Recognition of a putative zinc ribbon protein by an antibody Fv

A lysine directly after the initial methionine places a flexible positive charge at one end of this binding site. It belongs to a putative zinc ribbon domain-containing protein from Flavobacteriaceae, whose site also includes a nonpolar stretch of strand and a helix bearing glutamates and glutamines.

Target: MKPVICQSCGLPFTIEISGTNRDGSKNMDYCINCFKNGEFVDHSLSLHELEIKLLEMAEIHNEISLEEAQQIIRILPDLKRWKMSSI

Starting Fv: VH: QVQLVQSGAEVKKPGASVKVSCKASGYSLYNLYLNWMRQAPGQGLEWMGWINTLSGETTYADKFQGRVTFTLDTSISTAYMELSRLRSDDTAVYYCAREFAFDINGNTYISIWGQGTLVTVSS VL: DVVMTQSPLSLPVTLGQPASISCRSSQSLVDSNGDSLLHWYLQKPGQSPQLLIYLASNRASGVPDRFSGSGSGTDFTLKISRVEAEDVGVYYCMQNLEDRYTFGQGTKLEIK

A model of the two together, with the target as the first chain:
């Protein structure tokens, strides 16, 4: 099964860690760390803060590689949460 | 940095089984599929299958179906590949490799390879 | 399964000269998004494989611009504009259509 990309944080996920809508159903646009009960977990998060968090995941927490973090950062502006600047 | 560290070389007799371990530093929810490959001496790479590191779901290449089993022990961030009924032509270097998604369409590539584990099958 | 065929299998090259490696698949590698699911790896002597090109034509991070990939559908090419000593190794194409993977046979690049 092909993974999906969280449209907020850019990290890949499968249904096991999907976000949740207000009615409790699975949200396949966002992962559980970003979206719960129909709302963003951190609705004030900026794109710059997210970039810093991704780099910390790679350099401090060893959850992803630095190359993986940099590739995610390149696509962040195209994700649903962040490309709304034109709308 | 994320690293995949595999168990040491093994020598086996035909008919035996081998179990190769692959330990991830920083094993996390963002590991997707862990792939297993092998490379016989002087030969090309051969894909054996993958395991979903969250669900434990597996897919095996047709050639290995019925002889290979992938498992996880998430408490120690370790994946295993077991190959049974070994033959001399199973002599190869076995690799685990991490797959990661890199674009908004969910396209993936193999981002990190383990160092390889030589398994020698001889009578 | 999708069969991947590389040519040539052995590629002796003079330093500084161009090199070209062909990869052909038994079926189209274009997915529903229009992406060609064809990737190139280099295995240097004594090392694990490393990604060079993904989705037919995109260079992976840190890969020199003398490497380029082209092609779509069933026919793909990897080119090295000027071969350097560090380019020695075995080049593999790999496809991952439908979450199943196959490698080409490999092309061994050597300096002659």
């Amino acid at each position: 099964m092909k993974p999906v990309i969280c449209q907020s944080c850019g990290l890949p996920f499968t249904i096991e860690i999907s976000g949740t809508n207000r009615d409790g159903s699975k949200n396949m646009d966002y992962c559980i760390n970003c979206f719960k009960n129909g709302e963003f977990v951190d609705h004030s998060l900026s794109l710059h803060e997210l970039e810093i968090k991704l780099l910390e995941m790679a350099e401090i927490h060893n959850e992803i590689s630095l190359e993986e973090a940099q590739q995610i950062i390149r696509i962040l502006p195209d994700l649903k949460r962040w490309k709304m600047s034109s709308i | 940095q994320v690293q995949l560290v595999q168990s040491g070389a093994e020598v086996k007799k035909p008919g035996a089984s081998v179990k190769v371990s692959c330990k991830a530093s920083g094993y996390s929810l963002y590991n997707l599929y862990l792939n297993w490959m092998r490379q016989a001496p002087g030969q090309g790479l051969e894909w054996m299958g993958w395991i979903n590191t969250l669900s434990g779901e597996t897919t095996y290449a047709d050639k290995f179906q019925g002889r290979v089993t992938f498992t996880l022990d998430t408490s120690i961030s370790t994946a295993y590949m077991e190959l049974s009924r070994l033959r001399s032509d199973d002599t190869a270097v076995y690799y685990c490799a991490r797959e990661f998604a890199f674009d908004i369409n969910g396209n993936t590539y193999i981002s990190i390879w383990g160092q390889g584990t030589l398994v020698t099958v001889s009578s | 399964d999708v069969v991947m065929t590389q040519s040539p299998l052995s590629l002796p090259v003079t330093l500084g000269q161009p090199a070209s490696i062909s990869c052909r698949s038994s079926q189209s590698l274009v997915d529903s998004n229009g992406d060609s699911l064809l990737h190139w790896y280099l295995q240097k002597p004594g090392q694990s494989p490393q990604l060079l090109i993904y989705l037919a034509s995109n260079r992976a991070s840190g890969v020199p611009d003398r490497f380029s990939g082209s092609g779509s559908g069933t026919d793909f090419t990897l080119k090295i504009s000027r071969v350097e000593a560090e380019d020695v190794g075995v080049y593999y194409c790999m496809q991952n259509l439908e979450d199943r993977y196959t490698f080409g046979q490999g092309t061994k690049l050597e300096i002659k």

All structures and outcomes here are computed rather than measured, and real binding may differ. Binder residues are marked HC (heavy chain) or LC (light chain), and unmarked residues are the target's. Numbering is sequential along each chain and follows no antibody scheme. The working design, initially the starting Fv, is the best so far.

1. HC Y30E and HC N107Q replace a tyrosine that lies against L11 and M57 and hydrogen-bonds to target N33, and an asparagine that hydrogen-bonds to K2. With both substitutions, predicted binding goes down sharply, and they are discarded. No reliable pose emerges, but glutamate plausibly suits the nonpolar patch poorly.

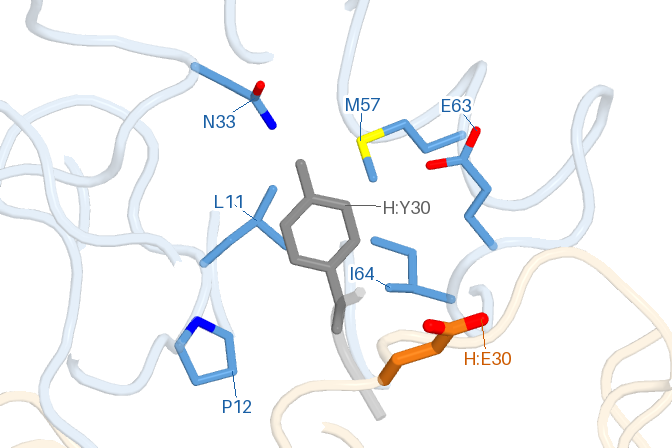
HC Y30E, laid onto the earlier pose near target L11, N33 and M57, with the old side chain gray, the new orange and target residues blue. Throughout, dashed lines are the polar contacts of just the one model drawn; only those that persist from model to model count as bonds in the text.

2. HC Y33D and HC S111R alter a tyrosine that touches M1 and bonds to its backbone, and a serine hydrogen-bonded to E68. Carrying both, the binder is expected to attach far less firmly, so neither stays. Its placement is uncertain; the ring may be missed, or arginine may be too bulky.

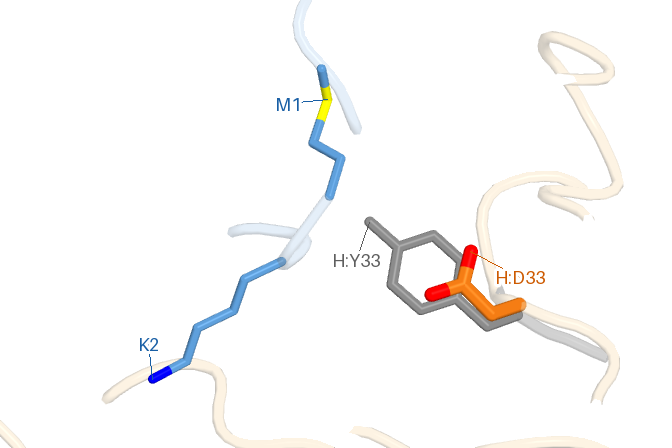
HC Y33D beside target M1 and K2.

3. HC G26Y adds a ring where a CDR-H1 glycine only grazes N62 and E63. Predicted affinity is roughly maintained, and the working design stands. The tyrosine rests on both residues, but covering such polar groups probably earns little.

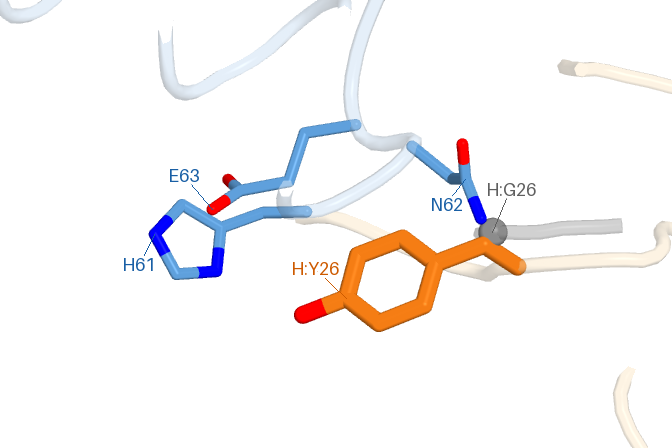
HC G26Y beside target H61, N62 and E63.

4. HC N52D and HC S111D put acids at a faint contact with T14 and at the hydrogen bond to E68. The pair reads as a large loss for predicted binding and is dropped. With no dependable pose, repulsion between HC D111 and E68 is only a likely explanation.

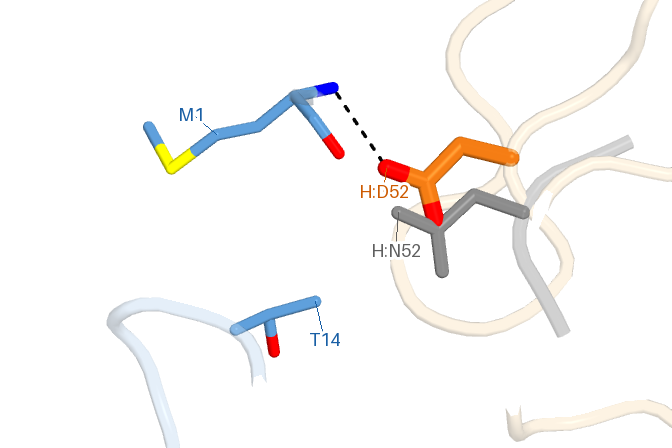
HC N52D near target M1 and T14.

5. HC Y30R and HC F100M remove the ring on L11 and M57 and the ring nestled among P12, I64, E68 and I72. Modelled binding goes down steeply, and both rings are retained. The variant cannot be placed reliably; flexible side chains, one of them charged, may cover these largely nonpolar surfaces poorly.

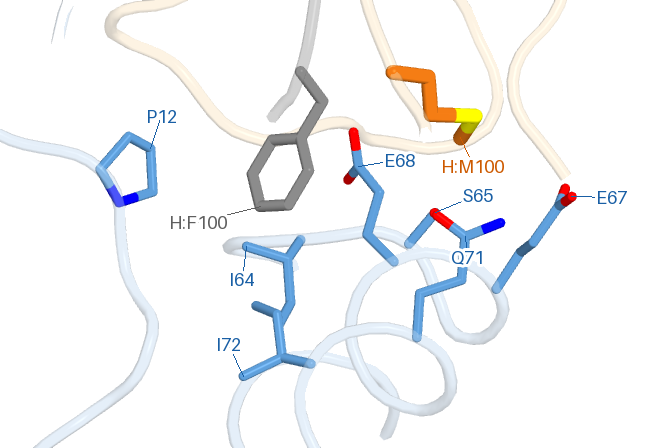
HC F100M among target P12, I64, E68 and I72.

6. HC G106D and LC D99E change a glycine that skims K2, P3 and I5, and an aspartate that skims M1 and K2. The binder is expected to attach less firmly, and the pair is set aside. No trustworthy pose shows why, though CDR-H3 may need glycine's small size or backbone freedom.

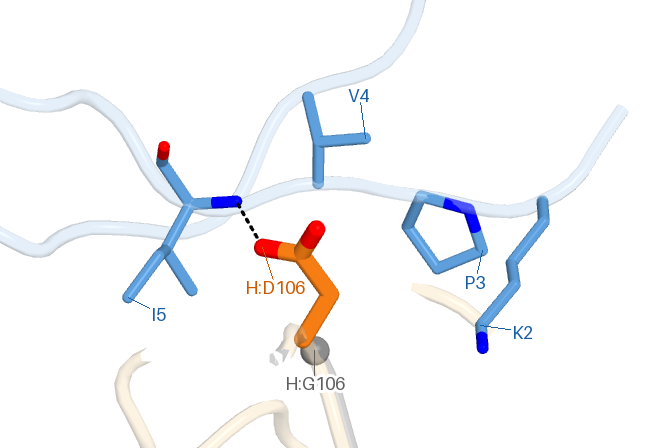
HC G106D near target K2, P3 and I5.

7. HC L32T shortens a CDR-H1 leucine lying against P3 and P12. Predicted affinity decreases relative to the working design, so leucine stays. Threonine reaches only P12, and K2 loses its bonds to HC N107 and LC D31. By spanning both prolines, leucine probably helps hold the target's N-terminus in place.

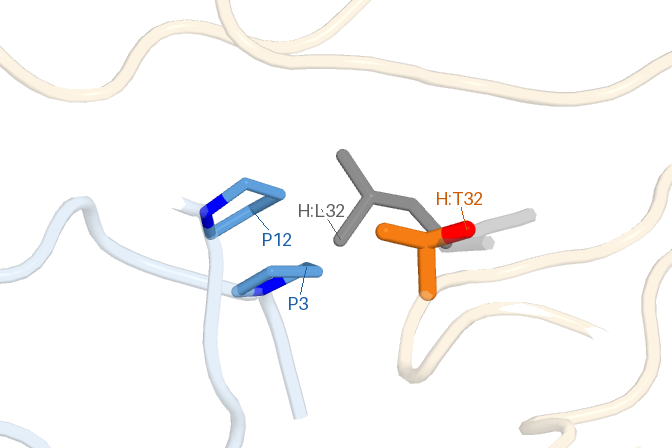
HC L32T with target P3 and P12.

8. LC N33D puts a charge on a CDR-L1 position with no lasting target contact. The substitution reads as a gain for predicted binding and enters the working design. The aspartate joins LC D31 in salt-bridging K2, while HC Y30 picks up I17. Since the side chain hardly changes shape, charge complementarity is the likely cause.

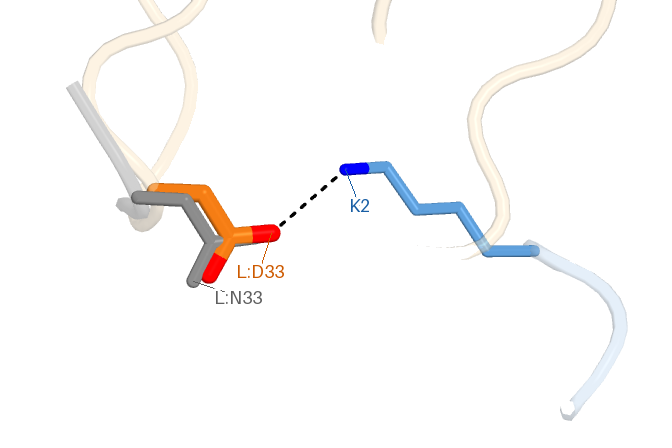
LC N33D beside target K2.

9. HC N105S and HC N107I replace CDR-H3 asparagines, the first brushing K2 and the second hydrogen-bonded to it. Computed binding goes down heavily, and neither is kept. The pose is unresolved, but isoleucine's side chain cannot accept a hydrogen bond from lysine, which may contribute.

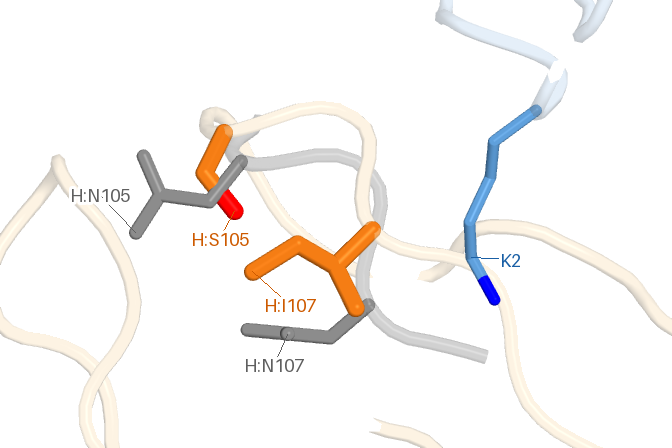
HC N107I and HC N105S near target K2.

10. HC I104L reshapes a side chain touching D78 and L79, while LC A60F enlarges a CDR-L2 alanine without a steady partner. Carrying both, the binder is expected to attach more firmly, and both are adopted. Leucine meets I75 and D78, and phenylalanine covers E67 and Q71. Q71 also gains contact with HC F102 and a hydrogen bond to LC Y54. Fuller coverage of the helix probably helps, though the credit cannot be divided.

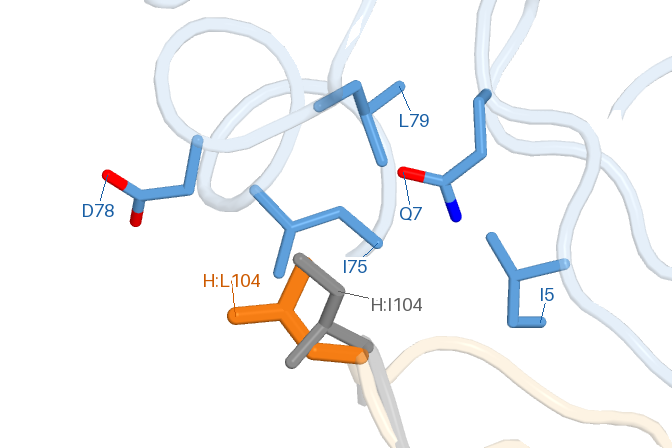
HC I104L near target I75, D78 and L79.

11. LC Y54S and LC F60N remove the framework tyrosine that touches and bonds to Q71, and the new ring over E67 and Q71. Predicted affinity decreases, so the working design is unchanged. Asparagine hydrogen-bonds to E67, but serine has no steady contact and HC F102 leaves Q71. The polar bond apparently cannot replace an aromatic enclosure.

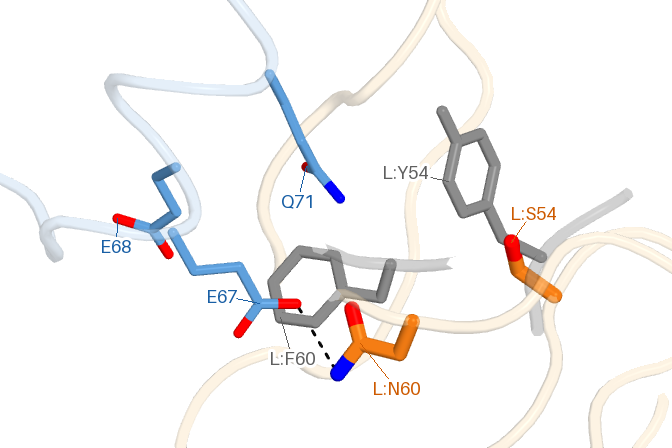
LC F60N and LC Y54S near target E67, E68 and Q71.

12. HC S111T adds a methyl group to the serine that touches and bonds to E68, and LC L37Q changes a leucine with no steady target contact. This step counts as a gain for predicted binding, and both are carried forward. Threonine preserves the E68 interactions, and glutamine finds no target partner. HC L54 gains T14, while HC Y30 loses I17 and its bond to target N33. These contacts do not clearly explain the gain.

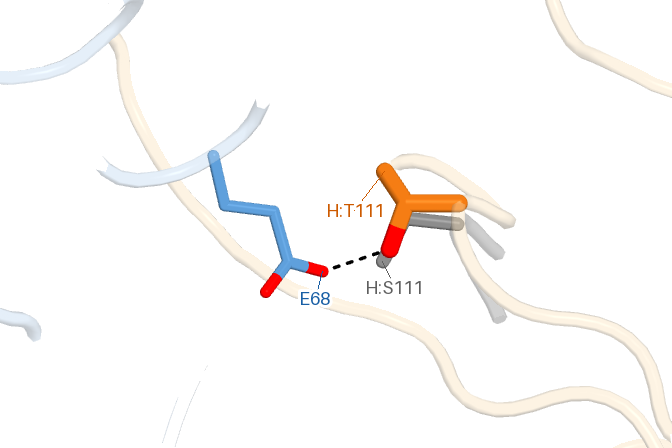
HC S111T beside target E68.

13. HC Y30L and HC N107W replace the tyrosine now spanning L11, P12 and M57, and the asparagine bonded to K2. Modelled binding goes down, and the pair is rejected. Leucine retains only P12. Tryptophan lies against M1 and K2 without the hydrogen bond, and the LC D31 salt bridge disappears. Either thinner packing or disturbed pairing with K2 could be responsible.

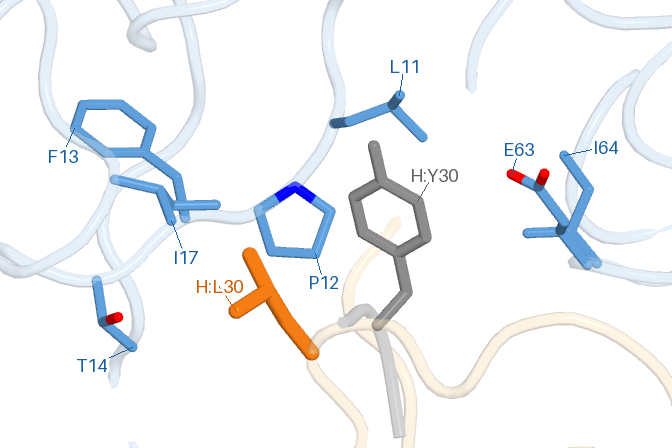
HC Y30L near target L11, P12 and I17.

14. HC S28Y and HC T108I enlarge a serine currently without steady contact and a threonine resting on P3. The binder is expected to attach about as firmly as before, and neither is adopted. Tyrosine finds no partner and isoleucine still rests on P3, so the extra bulk seems to go unused.

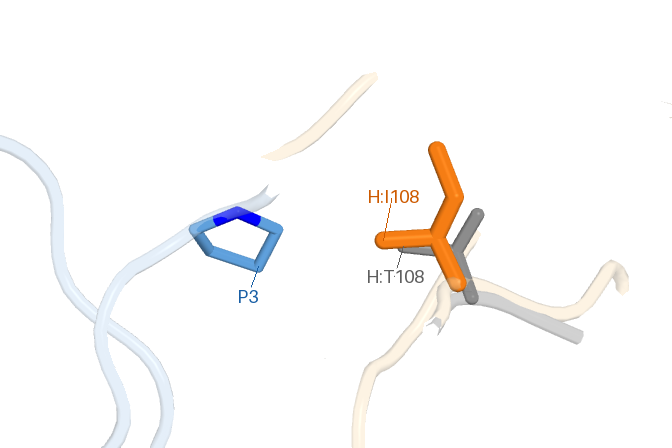
HC T108I beside target P3.

15. HC F102H puts a smaller, more polar ring at a CDR-H3 position lying against Q71. Predicted affinity decreases greatly, and phenylalanine stays. Histidine still touches Q71, but HC Y30 shifts from M57 to I17 and C31, and HC L54 loses T14. The local contact does not explain so large a loss; phenylalanine may help seat the whole heavy chain.

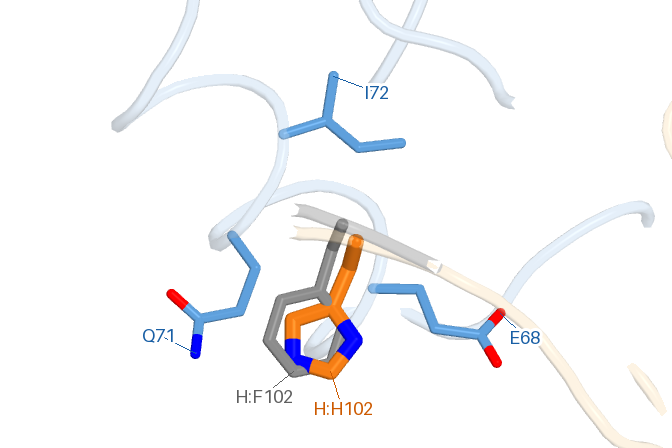
HC F102H near target E68, Q71 and I72.

The best design comes from step 12 and carries HC I104L, HC S111T, LC N33D, LC L37Q and LC A60F. Its interface is modelled with confidence, and it is predicted to bind far better than the starting Fv.

Final Fv: VH: QVQLVQSGAEVKKPGASVKVSCKASGYSLYNLYLNWMRQAPGQGLEWMGWINTLSGETTYADKFQGRVTFTLDTSISTAYMELSRLRSDDTAVYYCAREFAFDLNGNTYITIWGQGTLVTVSS VL: DVVMTQSPLSLPVTLGQPASISCRSSQSLVDSDGDSQLHWYLQKPGQSPQLLIYLASNRFSGVPDRFSGSGSGTDFTLKISRVEAEDVGVYYCMQNLEDRYTFGQGTKLEIK

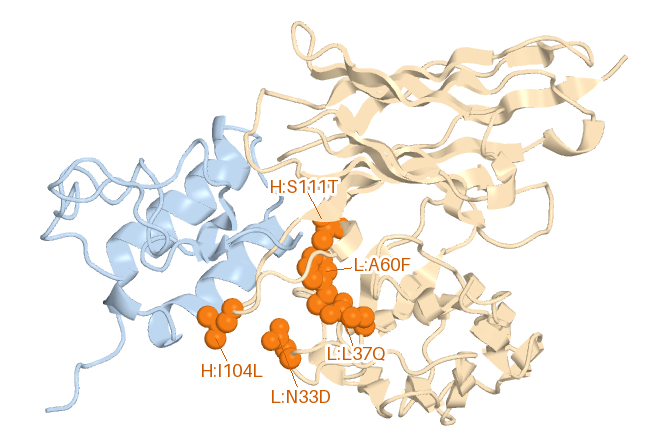
The final complex, with the target pale blue, the binder pale orange and side chains that differ from the start as orange spheres.

The predictions favor acidic and polar partners for K2: aspartates at LC 31 and LC 33, and asparagine at HC 107. They favor leucine at HC 32 across P3 and P12, and apparently aromatic rings at HC 30 and HC 100 on the nonpolar surface around P12. Along the helix, the preferred arrangement surrounds Q71 with HC F102, LC Y54 and LC F60, sets HC L104 against I75, and meets E68 with HC R98 and a small hydroxyl side chain at HC 111.

Single substitutions argue against threonine at HC 32 and histidine at HC 102. Paired ones warn, less specifically, against charge at HC 30 or HC 111, replacing HC N107, and stripping the light-chain rings from Q71. Extra bulk at HC 26, HC 28 or HC 108 brings no predicted benefit.